# A nanobody against the copper chaperone PCu(A)C from Vitreoscilla

Target, copper chaperone PCu(A)C (possibly one domain of it): MLKKWMAAAVLVAISASAQAQVVADAAWSRMTAATAPTGVVFMQLHNTGKEADALVSATTPVAKKVELHNHIHDNGVMRMRQVAQIEVAAEGHVTLQPGGLHVMLMGLKQPLKLQQTFPLVLKYASGRSQTVTVTVNNGEGMVSTHQKNGAHSQNEHHNHH

Starting nanobody, numbered sequentially along the chain like the target: QVKLQESGGGLVQPGGSLRLSCASSVPLDSGYVMGWYRQAPGKQRELVAGIDFSGSTRYADSVKGRFTISRDDAKNTVFLQMNSLTTEDTAVYYCNADDIFAIKPLIYWGQGTQVTVSS

Predicted complex (target, then binder):
Amino acid sequence: MLKKWMAAAVLVAISASAQAQVVADAAWSRMTAATAPTGVVFMQLHNTGKEADALVSATTPVAKKVELHNHIHDNGVMRMRQVAQIEVAAEGHVTLQPGGLHVMLMGLKQPLKLQQTFPLVLKYASGRSQTVTVTVNNGEGMVSTHQKNGAHSQNEHHNHH
Amino acid sequence: QVKLQESGGGLVQPGGSLRLSCASSVPLDSGYVMGWYRQAPGKQRELVAGIDFSGSTRYADSVKGRFTISRDDAKNTVFLQMNSLTTEDTAVYYCNADDIFAIKPLIYWGQGTQVTVSS
């Protein structure tokens, strides 16, 4: 009398879904003059995932409205244009910087002051959200405030490259 | 270089109006916040009003409701309409342009135009 255990081989097809993993960091804004109703945020966007994603919107308590913008060249003059999103290719990187892509803070409630920090909630096309801390500086934010002396290349040859 | 040329200053009676103009060498939608400051004799230069590329504005409390900043992009000109003037508004008025994208704060100034409010 043999008891037959049929091990049903359940082939679980684990679809390794390649996911977008866009992370923003090094977010900074320049301090504003007292006249300025508008601020600007710059940052780095890194996608370590295998699918593209996009920054589609942002919010912050310091401004009435947040828009995504780029500079365009129009008849030899750089002009600003709102964009619907900022795409970050799979395994890609996008720099938001002066003269390029940027986040506009419209209707600032108060001027942005040196050393101020504030939250910025980023929303991605994938449905992910991220809150970044924006640091207000005097315009030196292209060099991370986490690096001494403002020049990131001088001391970094260093152990991790 | 950004060049700014103010005009429209002069002598006016209390309760009167003036309109200042600032001609700009840069397009007004090129990432500059345009503004007006003023300096009375013996005082520091103080904020009056600002306007950005989208038309968003800011005013000093002392001028809210009396002064209006506006722009004409086709003429690259910013205006300051000043109504209900008092002797406390007597000052040299300066146009400025603040490049919000400059790595360091960079503000360009006009030469100024005199506004005198006297009876």

Every structure and every binding outcome below was computed, the outcomes being judged from the modelled interfaces; nothing was measured, and whether any of these designs really binds is unknown.

1. Here's my read on Phe101Gly: probably a loss in predicted affinity against the parent sequence, here the starting nanobody. Residue 101 sits in CDR3, and in the parent sequence its phenylalanine ring lay against the target's Val40, Phe42, His71, Met80, His102 and Met104. For the glycine variant the model did not settle on a position that could be trusted, so no new contacts can be described. A likely reason for the drop is that glycine has no side chain with which to fill a largely greasy pocket. The parent sequence stayed unchanged.

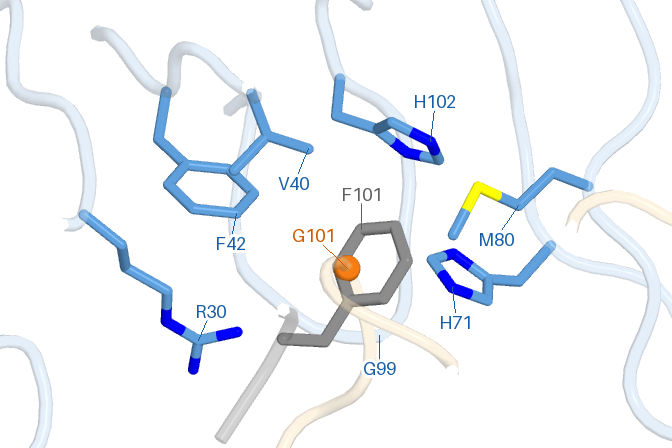
Close-up of Phe101Gly, with the old side chain in gray, the new residue in orange and target residues, including Val40, Phe42, His71, Met80 and His102, in blue. In every panel, a dashed line is a polar contact in that particular model; the text follows the consensus of the predictions, so the two can differ.

2. What Ile103Leu did, basically, was leave predicted binding as it was in the parent sequence. This CDR3 isoleucine only grazed the target's Asn138, Gly139 and Glu140. The leucine rested on the target's Pro98 instead. The two side chains are equally large and equally greasy, so the mutation probably traded one modest contact for another. It was not carried forward.

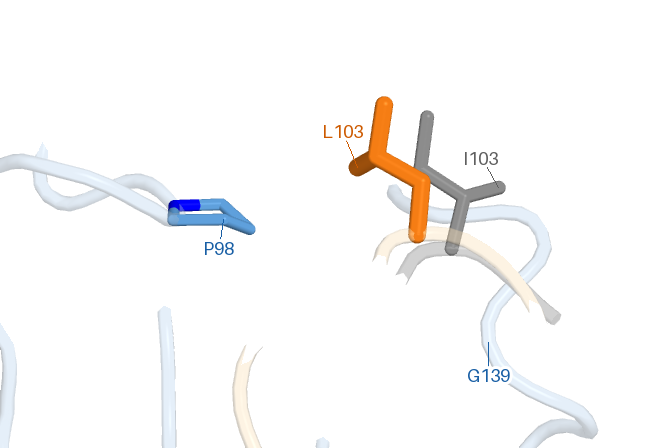
Close-up of Ile103Leu with the target's Pro98 and Gly139.

3. With Asp52Tyr in place, predicted binding fell below that of the parent sequence. Asp52, in CDR2, had packed against the target's Pro37 and Thr38 and formed a hydrogen bond with Thr38. No reliable placement emerged for the tyrosine, so what replaced those contacts is unknown. The inference is that a bulky aromatic ring was a poor substitute for a compact, charged side chain at this spot. The aspartate was kept.

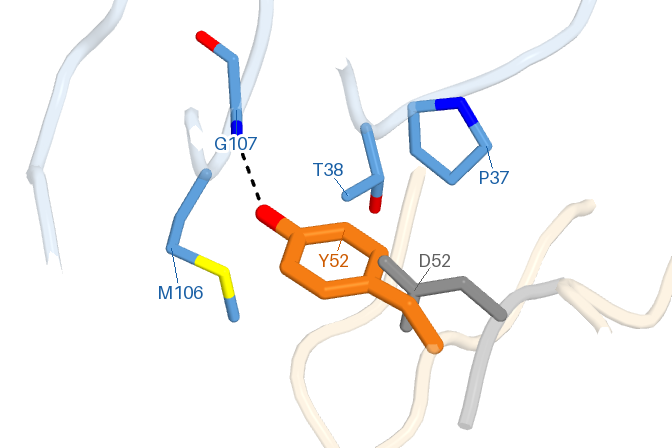
Close-up of Asp52Tyr with the target's Pro37, Thr38, Met106 and Gly107.

4. Here's my read on Ile103Arg: probably no real difference in predicted affinity from the parent sequence. Back at CDR3 position 103, the long, positively charged arginine skimmed the same three target residues as the isoleucine had, Asn138, Gly139 and Glu140, and gained no firm hold on any of them. Glu140 is acidic, yet the model showed no salt bridge to it. A side chain that makes so little contact probably has little influence, whatever its charge. The parent sequence remained as it was.

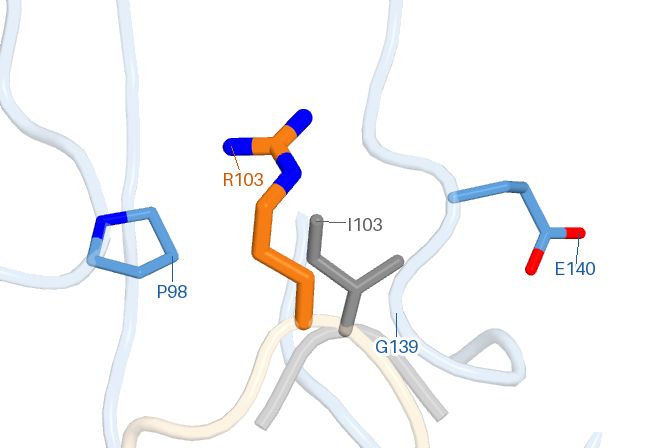
Close-up of Ile103Arg with the target's Pro98, Gly139 and Glu140.

5. What Ser56Asn did, basically, was leave predicted binding level with the parent sequence. Ser56 lies in CDR2, where it packed against the target's Pro37. Asparagine did the same and reached nothing further. Both side chains are small, polar and uncharged, which probably explains why the swap made so little difference. Serine stayed.

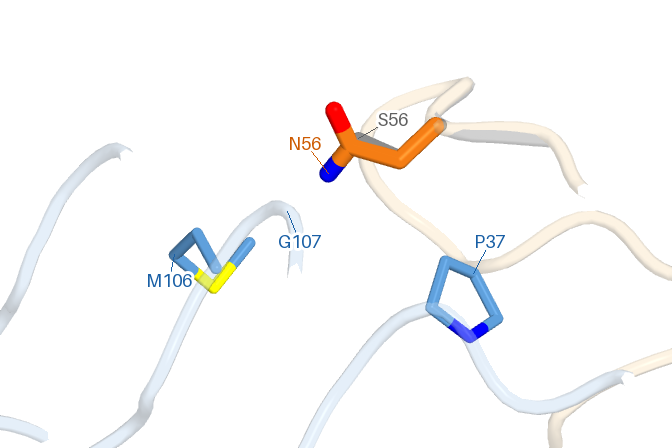
Close-up of Ser56Asn, the old binder laid onto the new pose, with the target's Pro37, Met106 and Gly107.

6. With Ser56Arg and Ile103Leu in place together, predicted binding rose above that of the parent sequence. In CDR2, Ser56 had touched only the target's Pro37; Arg56 kept that contact and extended over Met106 and Gly107 as well. In CDR3, Leu103 now packed on the target's Gly139, where the isoleucine had merely grazed that stretch. Ile103Leu alone had made no real difference to this same parent, so the longer Arg56 side chain may account for most of the gain, although the pair could also have worked jointly. Both mutations were carried forward into a new parent sequence.

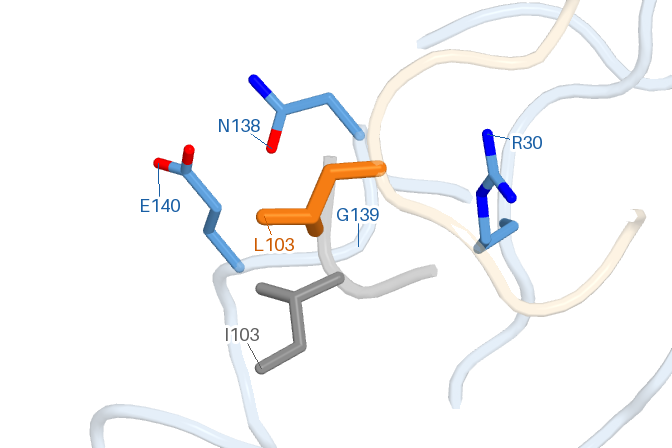
Close-up of Ile103Leu, from the variant that also carries Ser56Arg, with the target's Arg30, Asn138, Gly139 and Glu140.

7. Here's my read on Gly31Asp: probably a large gain in predicted affinity over the parent sequence. Gly31, in CDR1, has no side chain and did little more than graze the target's Met80. Aspartate packed against the target's His71 and formed a hydrogen bond with it. The likely reason is that an acidic group suits a histidine partner, where glycine had offered nothing to bond with. Asp31 joined the parent sequence.

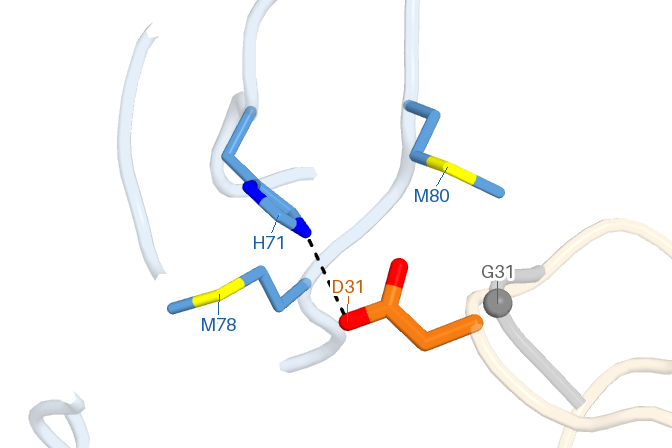
Close-up of Gly31Asp with the target's His71, Met78 and Met80.

8. What Phe101Tyr and Lys104Asn did together, basically, was reduce predicted binding sharply compared with the parent sequence. Both residues are in CDR3. Tyr101 kept the target's Val40, Phe42, His71, Met80 and His102, and even gained a hydrogen bond to His102, but it lost the contact with Pro98 that Phe101 had made in this parent. Residue 104 brushed the target's Arg30 before and after. Nearby, Ile100 gained a backbone hydrogen bond to Arg30 but came away from Met104, and Leu106 left Ala33. Placing a polar hydroxyl in a mostly greasy pocket may have been costly, but these contacts do not fully explain so large a drop, and the two mutations were not separated. Neither was kept.

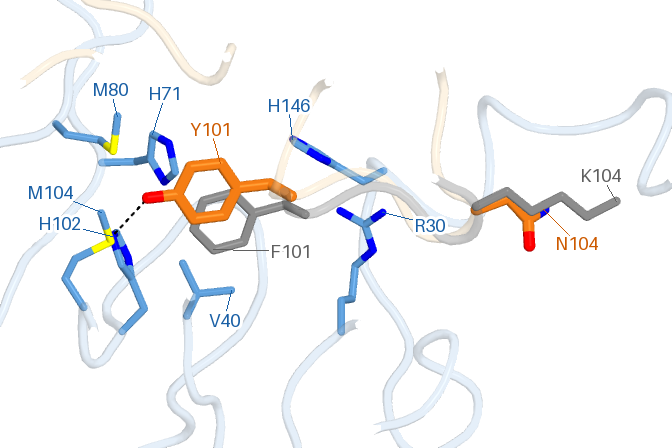
Close-up of Phe101Tyr and Lys104Asn with target residues including Arg30, His71, Met80 and His102.

9. With Phe53Asn in place, predicted binding fell relative to the parent sequence. Phe53, in CDR2, had packed across the target's His69, Met80, Met104 and Met106. Asparagine only skimmed Met80. Over in CDR3, Leu103 shifted from the target's Gly139 to Val143. A small polar side chain probably cannot cover the patch of methionines that the aromatic ring had covered. Phe53 stayed.

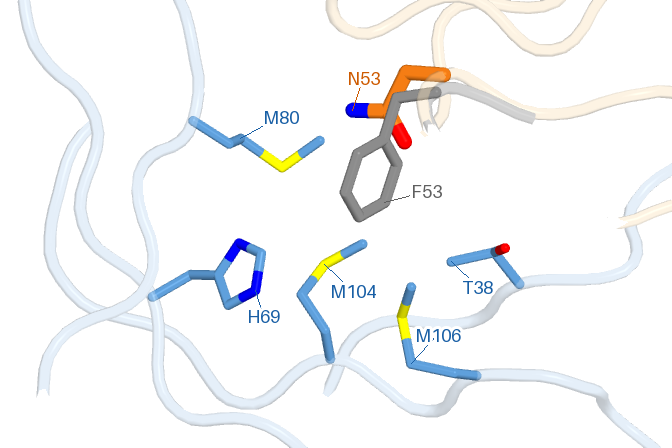
Close-up of Phe53Asn with the target's Thr38, His69, Met80, Met104 and Met106.

10. Here's my read on Phe101Leu: probably a loss in predicted affinity against the parent sequence. Leucine kept hold of the target's Val40, His71, Met80 and His102 but lost Phe42 and Pro98. The surroundings moved too: Asp31 gave up both its hydrogen bond and its packing on His71 and leaned on Met80, while Ile100 went from Met104 to Thr38. Leucine is greasy but smaller than phenylalanine and not aromatic, so it probably filled the pocket less completely. The parent sequence was unchanged.

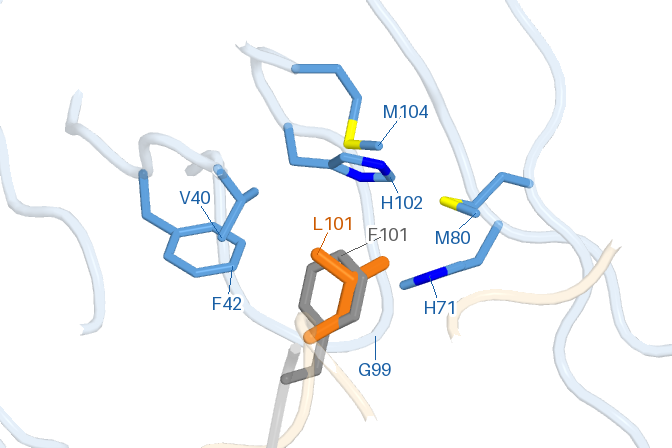
Close-up of Phe101Leu with target residues including Val40, Phe42, His71, Met80 and His102.

11. What Asp31Gln and Leu106Thr did together, basically, was reduce predicted binding sharply from the level of the parent sequence. In CDR1, Asp31 had held the target's His71 through packing and a hydrogen bond; Gln31 only brushed Met80. In CDR3, Leu106 had packed on the target's Ala33, whereas Thr106 just touched Arg30. Asp98 and Pro105 picked up Ala33 and Met31, but Arg58 lost its packing on Thr35, Ile100 lost Met104 and Leu103 lost Gly139. Glutamine is polar but carries no charge, which may be why it did not keep the histidine. How much each mutation contributed cannot be told from this pair, and neither was carried forward.

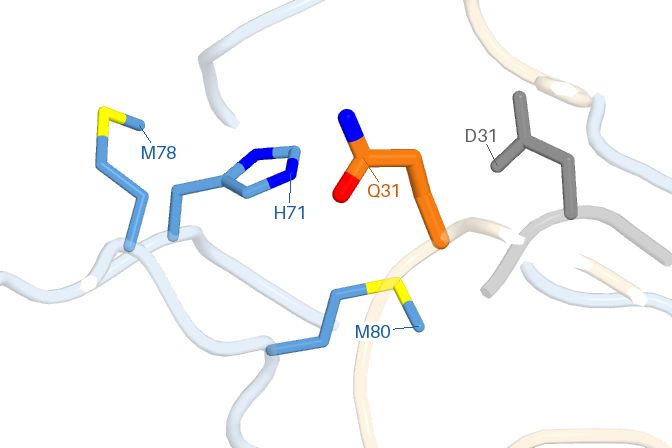
Close-up of Asp31Gln, from the variant that also carries Leu106Thr, with the target's His71, Met78 and Met80.

12. With Asp31Tyr in place, predicted binding fell below that of the parent sequence. Tyrosine still packed on the target's His71 and added Met78, but the hydrogen bond to His71 was gone. Elsewhere, Asp98 gained packing on Ala33 and Pro105 on Met31, while Phe53 lost Met106. The extra packing apparently did not make up for losing the aspartate's charge and its bond to the histidine. Asp31 was retained.

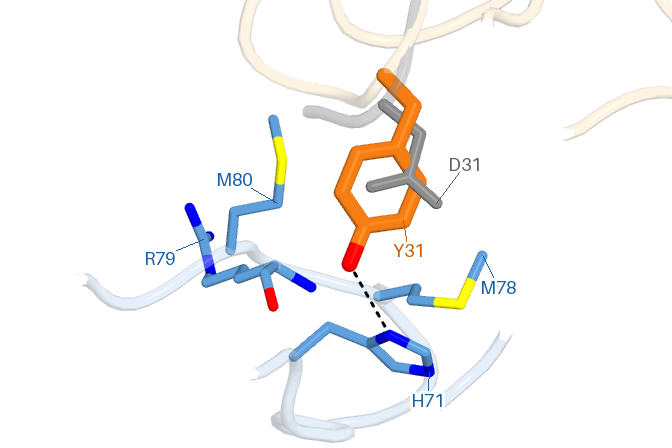
Close-up of Asp31Tyr with the target's His71, Met78, Arg79 and Met80.

13. Here's my read on Pro105Leu: probably a gain in predicted affinity over the parent sequence. Pro105, in CDR3, had only grazed the target's Arg30 and Ala33. Leu105 packed on both, and on Met31 and Thr32 between them. Several neighbors rearranged: Asp98 and Ile107 now packed on Ala33, and Leu103 exchanged its packing on Gly139 for a backbone-to-backbone hydrogen bond with it, while Ile100 lost Met104 and Leu106 lost Ala33. The longer, more flexible greasy side chain of leucine probably covers this loop better than the compact proline ring. Leu105 was carried forward.

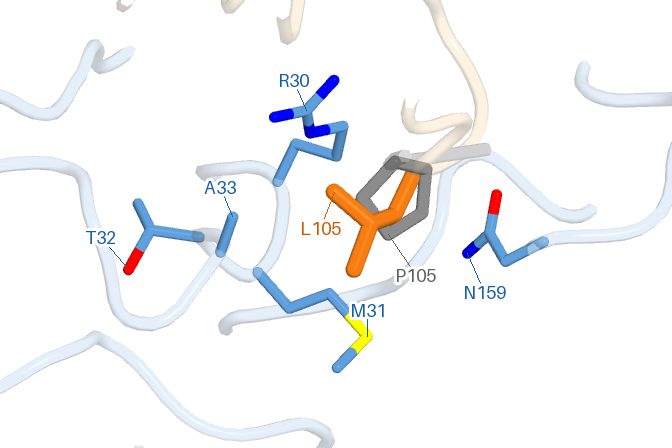
Close-up of Pro105Leu with the target's Arg30, Met31, Thr32, Ala33 and Asn159.

14. What Leu106Lys did, basically, was leave predicted binding as it was in the parent sequence. After the previous rearrangement, CDR3 residue 106 no longer had a lasting contact with the target, and the lysine made none either. A side chain that touches nothing can probably change from greasy to positively charged at little cost. The leucine was kept.

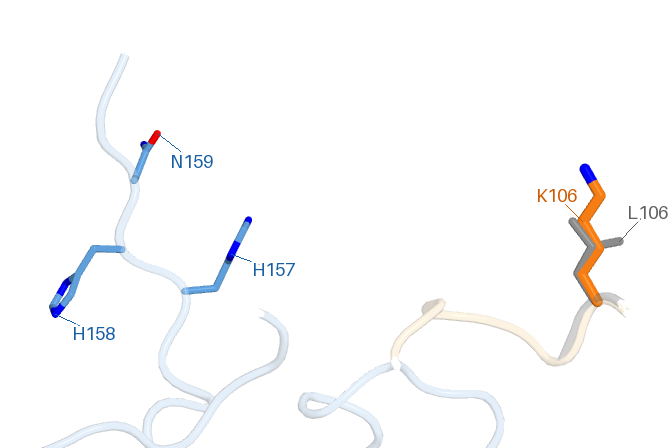
Close-up of Leu106Lys with the target's His157, His158 and Asn159.

15. With Ile107Leu in place, predicted binding rose above that of the parent sequence. The mutated CDR3 residue itself lost ground, since Ile107 had packed on the target's Ala33 and Leu107 only brushed it. Asp98 also lost its packing on Ala33. Next door, however, Lys104 gained a backbone hydrogen bond to the target's Arg30 and packed on Asn138. Those new contacts may lie behind the gain, but why so mild a swap should produce them is not clear from the model. Leu107 became part of the parent sequence.

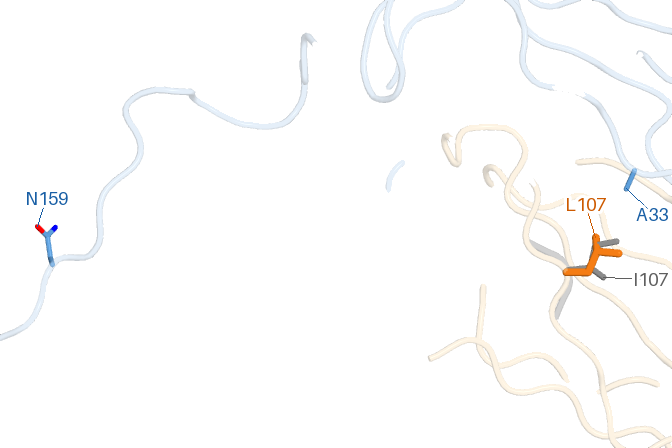
Close-up of Ile107Leu with the target's Ala33 and Asn159.

16. Here's my read on Arg56Ser and Ala102Ser together: probably a loss in predicted affinity against the parent sequence. In CDR2, Ser56 kept the target's Pro37 but gave up Met106 and Gly107, which Arg56 had covered. In CDR3, residue 102 was hydrogen-bonded to the target's Arg30 both before, through Ala102's backbone, and after. Lys104 lost its backbone hydrogen bond to Arg30 and its packing on Asn138, and Leu105 lost Arg30, while Asp98 regained Ala33. The shorter serine at 56 probably contributed through its lost reach, but the pair does not show how much. Both original residues stayed.

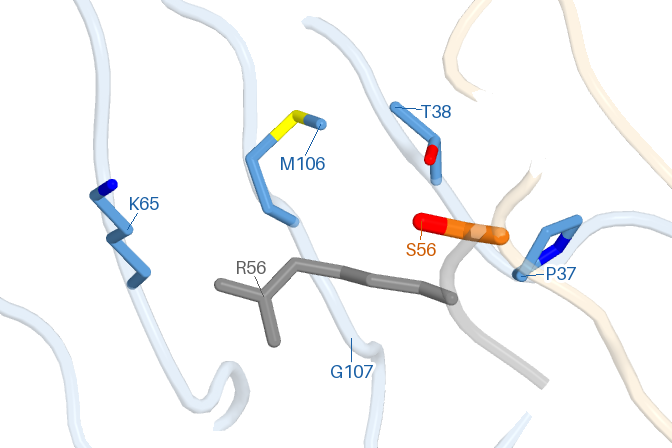
Close-up of Arg56Ser, from the variant that also carries Ala102Ser, with the target's Pro37, Thr38, Lys65, Met106 and Gly107.

17. What Pro27Gln did, basically, was leave predicted binding level with the parent sequence. Pro27, in CDR1, had packed on the target's Val77; Gln27 lightly touched Val77 and Arg79. The contact was small to begin with, so weakening it probably mattered little. Proline was kept.

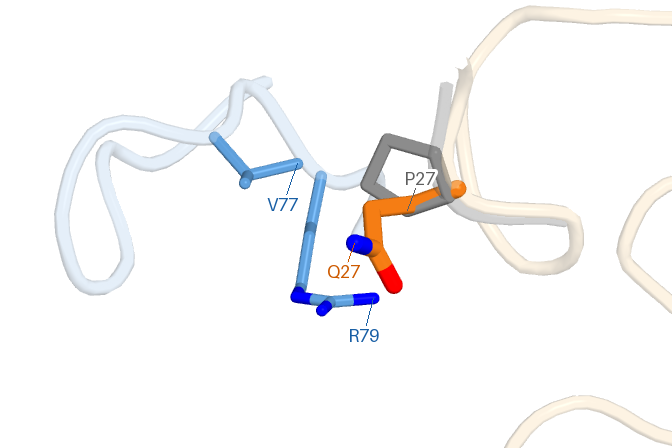
Close-up of Pro27Gln with the target's Val77 and Arg79.

The best design overall was therefore the parent sequence that came out of variant 15. It differs from the starting nanobody by Gly31Asp, Ser56Arg, Ile103Leu, Pro105Leu and Ile107Leu, and its predicted binding is far better than the start's.

Final nanobody: QVKLQESGGGLVQPGGSLRLSCASSVPLDSDYVMGWYRQAPGKQRELVAGIDFSGRTRYADSVKGRFTISRDDAKNTVFLQMNSLTTEDTAVYYCNADDIFALKLLLYWGQGTQVTVSS

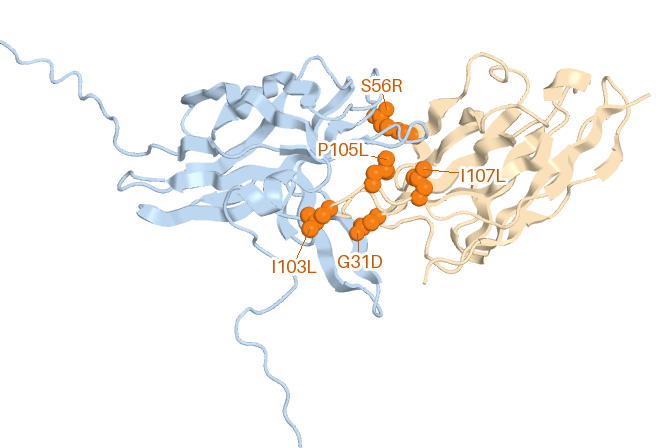
The whole final complex, with the target in pale blue, the binder in pale orange and the side chains that differ from the start as orange spheres.

## What this target wants from a binder

The predictions favor a binder that presses aromatic rings into the target's greasy center. Position 101 wants phenylalanine, set among Val40, Phe42, His71, Met80 and His102: glycine and leucine were each predicted to be worse, and tyrosine was too, though only alongside a second mutation. Position 53 also wants phenylalanine, to cover His69 and the methionines at 80, 104 and 106; a small polar residue is best avoided there.

Around that center, the predictions favor well-placed acids. Position 31 wants aspartate facing His71, where glycine and tyrosine fared worse, as did glutamine in a paired variant. Position 52 wants aspartate beside Thr38, not a bulky tyrosine. Asp29 and Asp98 form modelled salt bridges with the target's Arg79 and Arg30, and look worth keeping, although neither was tested.

At the edges, reach seems to help. Arginine at 56 extends over Met106 and Gly107, though it was only ever changed along with another residue. Leucine at 105 covers the loop around Arg30 to Ala33 better than proline did. Leucine at 107 is also favored, for reasons the contacts leave open. Positions 27 and 103 tolerated the single changes tried, as did 106 when leucine became lysine, so they are less promising places to look for large gains.